# Fitting a nanobody around a target tryptophan

A tryptophan on a surface loop is the landmark of this site on 2-C-methyl-D-erythritol 4-phosphate cytidylyltransferase from Gardnerella vaginalis. Nearby loops and helices offer a mixture of nonpolar and polar side chains to the binder, a 120-residue nanobody. A structure prediction model supplies every structure and binding outcome here, and none is measured.

Target sequence: MHAVLLQAGGIGIRTGYNIPKQFIPVKEKPIIAHTLECFQNNDSVDEIYISCLTDWITTLRIICKNYNFTKVQHIFDGGKNIFESTSKCIDGIQQNINTNPLILIHEAVRPLVTSKMIEDSFYVAEKFGNAVACYEQIDETASIENCKITSLNFSQNLFVIQNPHTFRLKKLLWAYQHKNENFGYQGTAVLMNRLGETLHCSKGDRDCFKITYEEDIRRFEMLLNQRNHNQ

Starting nanobody: QVQLQESGGGLVQPGGSLRLSCTASESTNSPYIMGWYRQISGKERELVARILVVVGLTDYSDSVKGRFTITRDNTKNTVYLQMNSLKRGDTAVYYCNAEYYVGGKTIDIWGQGTQVTVSS

Co-folded model of the target and the binder:
């Protein structure tokens, strides 16, 4: 059984609309609806669970009803941060499912996830126990301190980590129960790595970027037009 | 301070039609949801219809679905409720509602209410 946990708990507010990014319309459809369609329409996805800002759960239910997102099983009230939100959701999923499904974790503001990325994430996780979407970094990278380059990275094996991340439900429960307060960054892949898990790369796509700034919305719209996704 | 200007109520015969209007006053922010709730005498206020004003997605109660239509004019911060095939059971005070998201908080604004009476 393959489930999706869609993370829609971000509170970033765009100038002009004063609403969370995942609800901003692009081509007359909220960003989260573009993302949900990718999972709703993929035969590898059985069920969808969503973590949502409390005040926006009603809005999300209206969106799901209007777009007929029938795979959405539950919308969880998000916590104060991404860690708390994810922990609540995996606990809630466990209460409804007594097996050990694969859980694909994805951010609502990454609407250009492809069928190939979704399918490969489940494939790699079925085979190796986890999957983390990655694409090759072809540009050289550097560390900077006080406007000075302090190191250069020349590695040909450098990859950018993005969504989706797929793990078994029981592994997620274990990892979130064993989080050490001395850990730095809070992402699920980083958490698993710090707890000693070997992570496996699945297919990424540089176009599956996180919408963060206003220009990212224009970039998303341009890429939708090129794909003829709405025709 | 945002205020809601409601209009369009009145007396109508069964099977008749009315159109309600609700305009949100000038604000630096636009509402993200607008709609109508009604209070039938002796009952609690209930949803009639609402619209996500930016994207135009709608939500109707089962009792009015197919008979009532909510629409928007975002240039005027106005929503309209077209009420067709009215029944005696639709007699109620109809309240406009607007929801704003300001500074990370949801704020609800309510109109004063408009009487709709369906009687022969």
């Amino acid at each position: 059984m393959h489930a999706v946990l869609l993370q829609a708990g971000g509170i970033g507010i765009r100038t002009g609309y004063n609403i969370p990014k995942q609800f901003i319309p692009v081509k007359e459809k909220p960003i989260i609806a573009h993302t949900l369609e990718c999972f709703q329409n993929n035969d590898s996805v059985d069920e969808i669970y969503i973590s949502c800002l409390t005040d926006w759960i009603t809005t999300l239910r209206i969106i799901c009803k209007n777009y007929n997102f029938t795979k959405v099983q539950h919308i969880f009230d998000g916590g104060k941060n991404i860690f708390e939100s994810t922990s609540k959701c995996i606990d809630g999923i466990q209460q409804n499912i007594n097996t050990n499904p694969l859980i694909l974790i994805h951010e609502a503001v990454r609407p250009l996830v492809t069928s190939k990325m979704i399918e490969d994430s489940f494939y790699v996780a079925e085979k190796f126990g986890n999957a983390v979407a990655c694409y090759e970094q072809i540009d050289e990278t550097a560390s900077i301190e006080n406007c000075k380059i302090t190191s250069l990275n020349f590695s040909q094996n450098l990859f950018v980590i993005q969504n989706p991340h797929t793990f078994r439900l029981k592994k997620l429960l274990w990892a979130y129960q064993h989080k050490n307060e001395n850990f730095g960054y809070q992402g699920t892949a980083v958490l698993m790595n710090r707890l000693g898990e070997t992570l496996h790369c699945s297919k990424g796509d540089r176009d599956c970027f996180k919408i963060t700034y206003e220009e990212d919305i224009r970039r998303f719209e341009m890429l939708l037009n090129q794909r003829n996704h709405n025709q | 301070q945002v205020q809601l200007q409601e209009s369009g109520g009145g007396l109508v015969q069964p099977g008749g039609s009315l159109r309600l209007s609700c305009t949100a006053s000038e604000s630096t922010n636009s509402p993200y949801i607008m709609g109508w709730y009604r209070q039938i005498s002796g009952k609690e206020r209930e949803l009639v219809a609402r619209i996500l004003v930016v994207v135009g997605l709608t939500d109707y109660s089962d009792s009015v679905k197919g008979r009532f239509t909510i629409t928007r004019d975002n240039t005027k911060n106005t929503v309209y409720l077209q009420m067709n095939s009215l029944k005696r059971g639709d007699t109620a005070v109809y309240y406009c509602n607007a929801e704003y998201y300001v500074g990370g908080k949801t704020i609800d604004i309510w109109g004063q209410g408009t009487q709709v009476t369906v009687s022969s």

Numbering runs sequentially along each chain, without an antibody scheme. At the start, binder Tyr32 in CDR1 and Tyr101 in CDR3 both rest against the landmark, target Trp56. The remaining binding loop, CDR2, covers target Pro25, Pro30 and a helical face from Thr59 to Tyr67. Each variant adds mutations to the reference, the best nanobody so far, and is compared with it.

## Variant 1: p.Tyr32Phe, p.Ile33Thr, p.Leu57Phe

Together, p.Tyr32Phe, p.Ile33Thr and p.Leu57Phe are predicted to weaken binding greatly. In the reference, binder Tyr32 meets target Trp56, binder Ile33 grazes target Thr59, and binder Leu57 lies against target Ile63, Asn66 and Tyr67. The variant cannot be placed reliably, so no new contacts explain the loss. The starting design remains the reference.

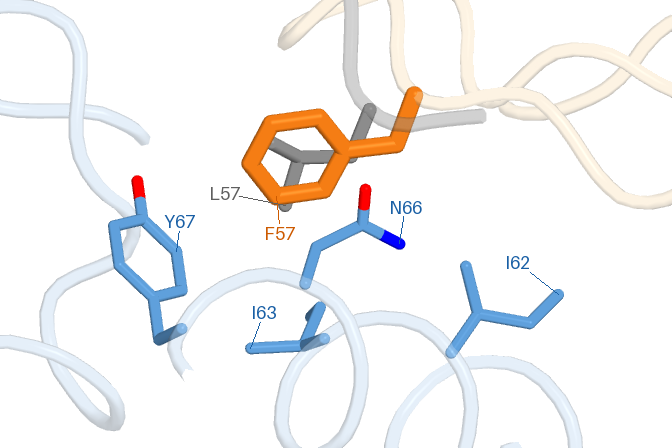
The p.Leu57Phe site with target Ile62, Ile63, Asn66 and Tyr67; close-ups show old side chains in gray, new ones in orange and target residues in blue. Throughout, dashed lines are the polar contacts of just the one model drawn; the description keeps to bonds found in a majority of the models.

## Variant 2: p.Tyr101Ile, p.Gly103Pro

With p.Tyr101Ile and p.Gly103Pro, the nanobody is expected to be a weaker binder. Its Tyr101 spans target Ile13, Ile19, Pro20 and Trp56, whereas isoleucine reaches only Asp55 and Trp56. Binder Thr106 also loses target Asp55. The broad ring probably bridges these loops better, although proline, which like the glycine has no lasting target contact, could also reshape CDR3. Neither mutation is kept.

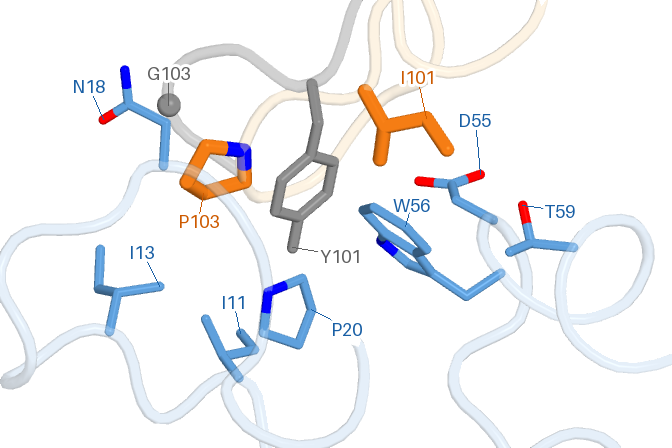
The p.Tyr101Ile and p.Gly103Pro sites with target Ile13, Pro20, Asp55 and Trp56.

## Variant 3: p.Ile33Leu, p.Val54Phe, p.Val102Ile

The combination of p.Ile33Leu, p.Val54Phe and p.Val102Ile is favored by the calculation. Binder Val54 meets only target Pro25, while phenylalanine adds Ile19 and Phe23. Binder position 33 shifts its light touch from target Thr59 to Ile62, position 102 stays disengaged, and binder Tyr101 gains target Asn18. Burying more nonpolar surface beneath the new ring is a plausible cause, though it is not isolated. All three mutations enter the reference.

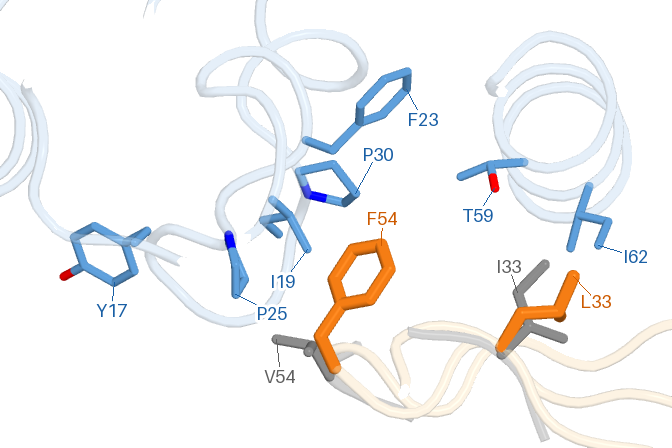
The p.Val54Phe and p.Ile33Leu sites with target Ile19, Phe23, Pro25, Thr59 and Ile62.

## Variant 4: p.Asn29Leu, p.Phe54Leu, p.Leu57Gly

A nanobody carrying p.Asn29Leu, p.Phe54Leu and p.Leu57Gly is predicted to bind far more weakly. Its position 29 loses a hydrogen bond to target Asn18, and its Leu54 retains only target Pro25. Glycine, lacking a side chain, merely brushes target Ile62 and Asn66. Thinner packing across CDR2 likely contributes, and the reference stands.

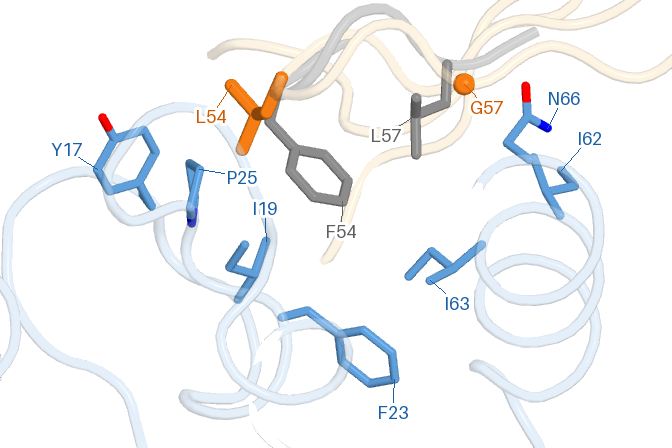
The p.Phe54Leu and p.Leu57Gly sites with target Ile19, Phe23, Pro25, Ile63 and Asn66.

## Variant 5: p.Tyr32Met, p.Thr58Ile

The pair p.Tyr32Met and p.Thr58Ile is strongly disfavored by the calculation. Methionine still meets target Trp56, and binder position 58 keeps its backbone hydrogen bond to target Asn66. Binder Phe54 gains target Trp56 and Thr59, but binder Asn29 and Tyr101 both lose target Asn18. These mixed shifts do not clearly explain so large a drop. Both mutations are discarded.

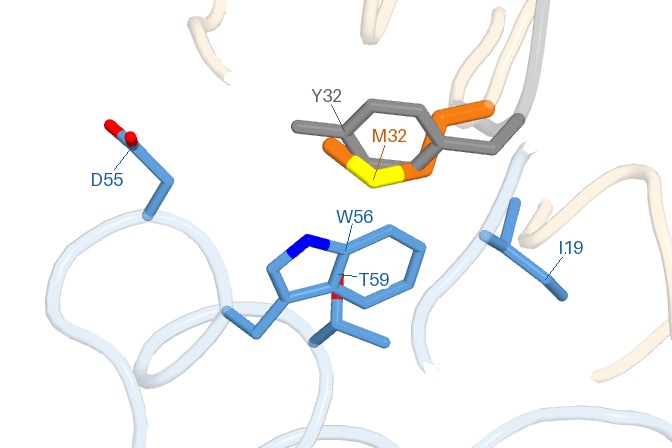
The p.Tyr32Met site with target Ile19, Asp55, Trp56 and Thr59.

## Variant 6: p.Leu33Arg, p.Tyr101Phe

Introducing p.Leu33Arg and p.Tyr101Phe is predicted to weaken binding sharply, and no dependable complex emerges. Arginine brings a charge where leucine skims the nonpolar target Ile62. Phenylalanine removes the hydroxyl from a ring lying among target Ile13, Asn18, Ile19, Pro20 and Trp56. Either change could be costly, and neither is retained.

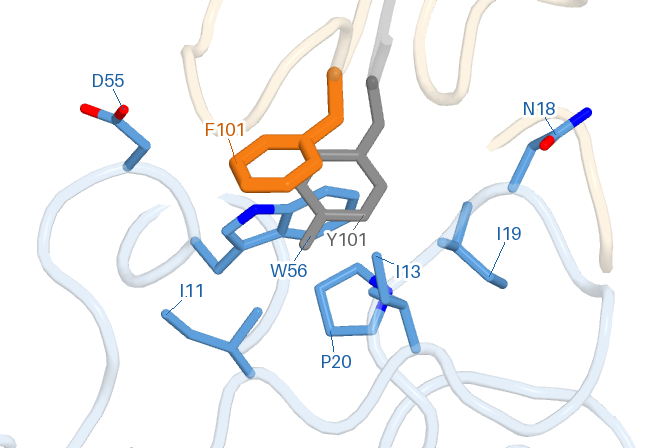
The p.Tyr101Phe site, laid onto the reference pose, with target Asn18, Ile19, Pro20 and Trp56.

## Variant 7: p.Asn29Leu, p.Val53Thr

After p.Asn29Leu and p.Val53Thr, the nanobody is expected to be a stronger binder. Its Leu29 gives up the hydrogen bond to target Asn18, and its position 53 has no persistent contact before or after. The contacts leave the gain unexplained, but that hydrogen bond appears dispensable, which points toward CDR2 as the trouble in variant 4. Both mutations join the reference.

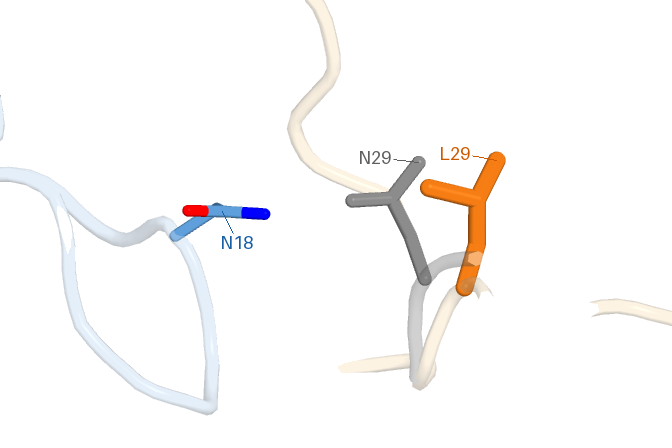
The p.Asn29Leu site with target Asn18.

## Variant 8: p.Tyr32Trp, p.Leu33Phe

The variant with p.Tyr32Trp and p.Leu33Phe is predicted to bind much more weakly. In the reference, binder Tyr32 leans on target Trp56 and binder Leu33 just reaches target Ile62. Enlarging both neighbors may crowd the interface, but without a trustworthy placement this remains a guess. The reference is unchanged.

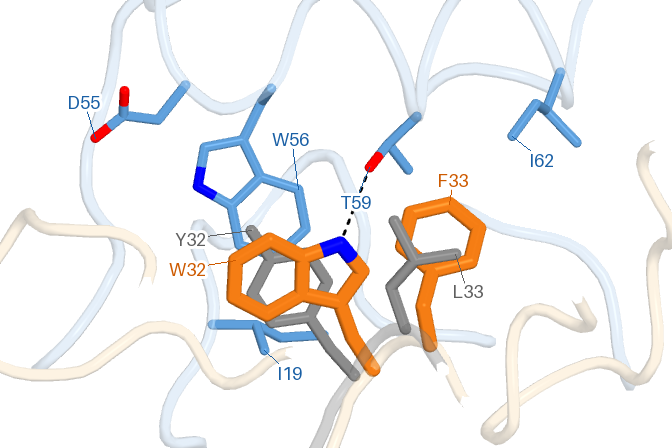
The p.Tyr32Trp and p.Leu33Phe sites with target Trp56, Thr59 and Ile62.

## Variant 9: p.Tyr32Phe, p.Leu33Met

At the same positions, p.Tyr32Phe with p.Leu33Met is predicted to strengthen binding. Phenylalanine keeps the contact with target Trp56 without a hydroxyl, while methionine lightly touches target Thr58, Thr59 and Ile62. A modest ring beside a flexible, unbranched chain may follow this surface better. Both mutations are carried forward. Since p.Tyr32Phe also appears in the disfavored variant 1, the surrounding sequence evidently matters.

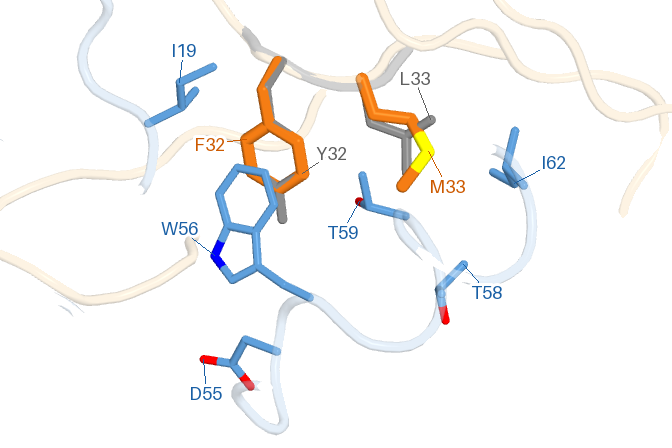
The p.Tyr32Phe and p.Leu33Met sites with target Trp56, Thr58, Thr59 and Ile62.

## Variant 10: p.Phe32Tyr, p.Leu57Phe

Pairing the reversal p.Phe32Tyr with p.Leu57Phe is disfavored by the calculation. Tyrosine touches target Ile19 as well as Trp56, and binder Phe57 keeps the leucine's partners, target Ile63, Asn66 and Tyr67. However, binder Thr58 loses its backbone hydrogen bond to target Asn66, perhaps because the neighboring ring displaces the main chain. Neither mutation is adopted.

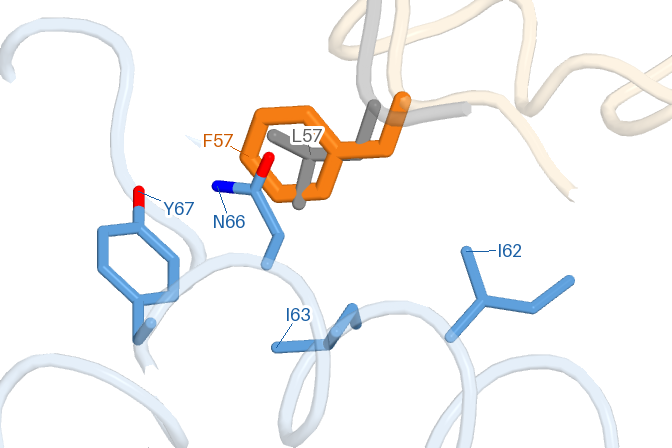
The p.Leu57Phe site with target Ile62, Ile63, Asn66 and Tyr67.

## Variant 11: p.Leu52Arg, p.Leu57Ile

With p.Leu52Arg and p.Leu57Ile, the design is expected to be a far weaker binder. It also docks differently: arginine forms a salt bridge with target Asp120 and a hydrogen bond to the backbone of target Cys201, which the isoleucine also touches. Binder Leu52 ordinarily covers target Thr59 and Ile62, a patch that probably accommodates a buried charge poorly. The reference keeps both leucines.

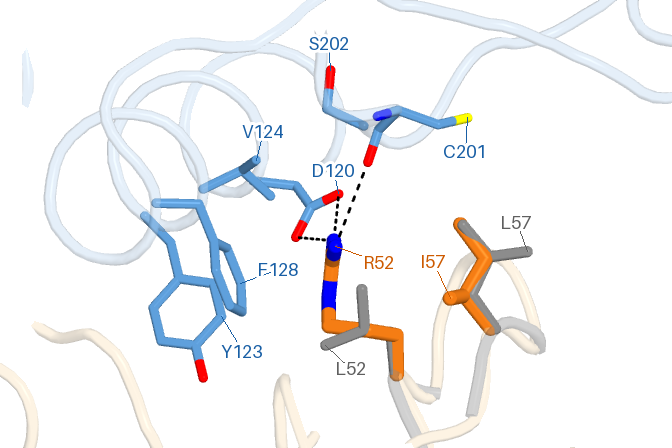
The p.Leu52Arg and p.Leu57Ile sites, with the reference binder laid onto the variant's pose, near target Asp120 and Cys201.

## Variant 12: p.Leu29His, p.Arg50Tyr, p.Tyr101Lys

The set p.Leu29His, p.Arg50Tyr and p.Tyr101Lys is heavily disfavored by the calculation, and its placement is uncertain. In the current reference, binder Leu29 grazes target Asn18 and binder Arg50 rests on target Ile62. Binder Tyr101 makes a backbone hydrogen bond to target Asn18 and nestles against Asn18, Ile19, Pro20 and Trp56. Charged lysine seems a poor substitute there, though the other mutations may contribute. All are dropped.

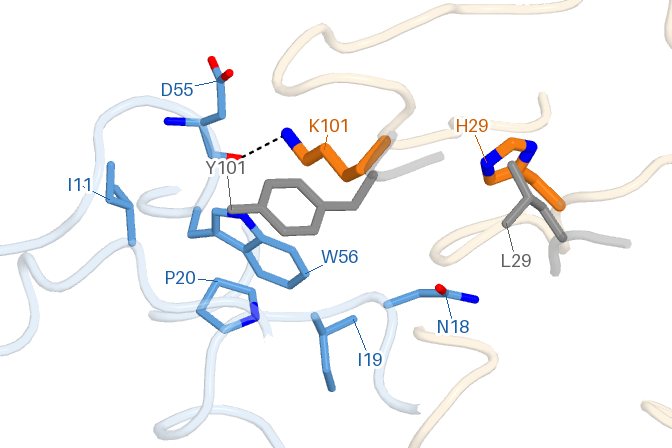
The p.Tyr101Lys and p.Leu29His sites with target Asn18, Ile19, Pro20 and Trp56.

## Variant 13: p.Leu52Phe, p.Phe54Val

Relocating the CDR2 ring through p.Leu52Phe and p.Phe54Val is predicted to weaken binding substantially. Binder Phe54 now lies against target Ile19, Phe23 and Thr59, whereas valine meets Ile19 and Pro25. Binder position 52 keeps target Thr59 but trades Ile62 for Ile63, and binder Met33 settles onto target Thr59 and Ile62. The added packing apparently fails to make up for what is lost, and the reference stays.

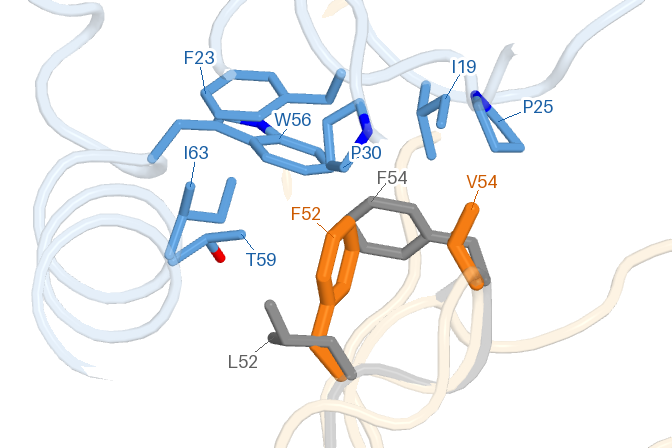
The p.Phe54Val and p.Leu52Phe sites with target Ile19, Phe23, Pro25, Thr59 and Ile63.

## Variant 14: p.Phe54Tyr, p.Leu57Met

Given p.Phe54Tyr and p.Leu57Met, the nanobody is predicted to bind far more weakly. Tyrosine meets target Ile19 and Pro25 but loses Phe23 and Thr59, possibly because its hydroxyl is costly to bury. Methionine keeps the leucine's partners and adds target Pro30, while binder Phe32 gains target Ile19. Extra contacts thus need not mean a better fit, and both mutations are set aside.

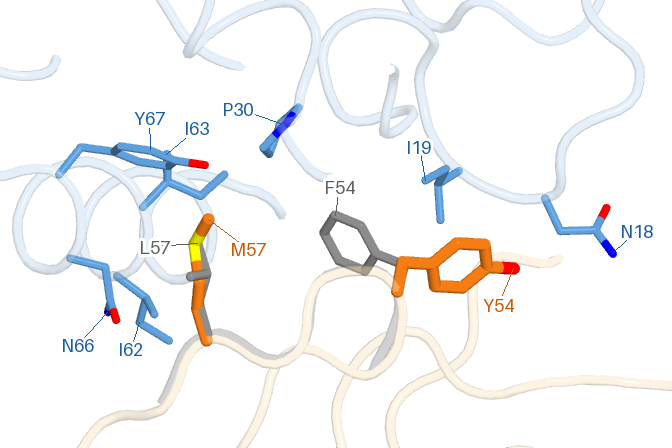
The p.Leu57Met and p.Phe54Tyr sites with target Ile19, Pro30, Ile63, Asn66 and Tyr67.

## Variant 15: p.Met33Thr, p.Phe54Val

The design bearing p.Met33Thr and p.Phe54Val is expected to be a much weaker binder. Threonine only skims target Thr59, and valine touches target Pro25 in place of Ile19, Phe23 and Thr59. These short, branched side chains probably leave too much surface uncovered. Neither is kept.

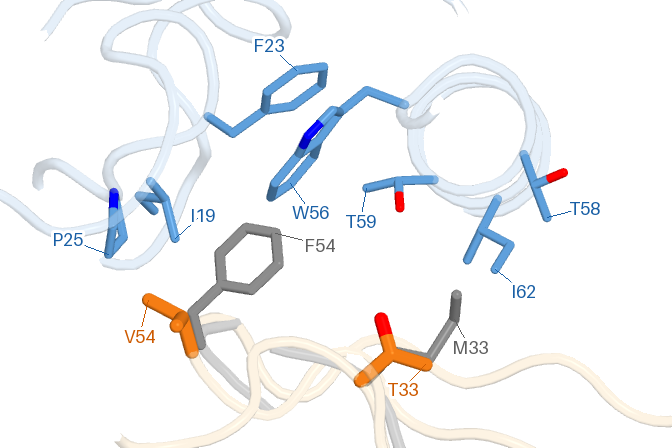
The p.Phe54Val and p.Met33Thr sites with target Ile19, Phe23, Pro25 and Thr59.

## The resulting design

Variant 9 is the best overall, carrying p.Asn29Leu, p.Tyr32Phe, p.Ile33Met, p.Val53Thr, p.Val54Phe and p.Val102Ile. It is predicted to bind far more tightly than the starting nanobody, with a confidently modelled interface.

Final nanobody: QVQLQESGGGLVQPGGSLRLSCTASESTLSPFMMGWYRQISGKERELVARILTFVGLTDYSDSVKGRFTITRDNTKNTVYLQMNSLKRGDTAVYYCNAEYYIGGKTIDIWGQGTQVTVSS

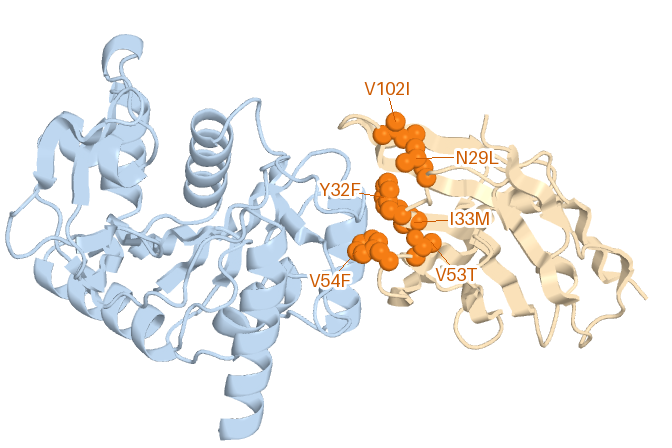
The whole final complex, with the target in pale blue, the binder in pale orange and side chains that differ from the start as orange spheres.

## What this target wants from a binder

The predictions favor aromatic rings around target Trp56: phenylalanine at binder position 32, and tyrosine at 101, which also bridges to target Asn18, Ile19 and Pro20. At binder position 54 they favor phenylalanine, the only residue tried there that reaches target Phe23. Along the target helix they prefer leucines at binder positions 52 and 57, with a flexible methionine at 33.

Polar contacts complete the modelled interface. The backbone of binder Thr58 hydrogen-bonds to target Asn66, binder Asp59 forms a salt bridge with target Lys65, and binder Thr106 hydrogen-bonds to target Asp55.

The calculation disfavors variants that put positive charge at binder positions 33, 52 or 101, enlarge 32 and 33 together, or replace Phe54 or Leu57. Because every variant combines mutations, these preferences are inferred from the pattern. They point toward closely sized, largely nonpolar side chains at the heart of the interface.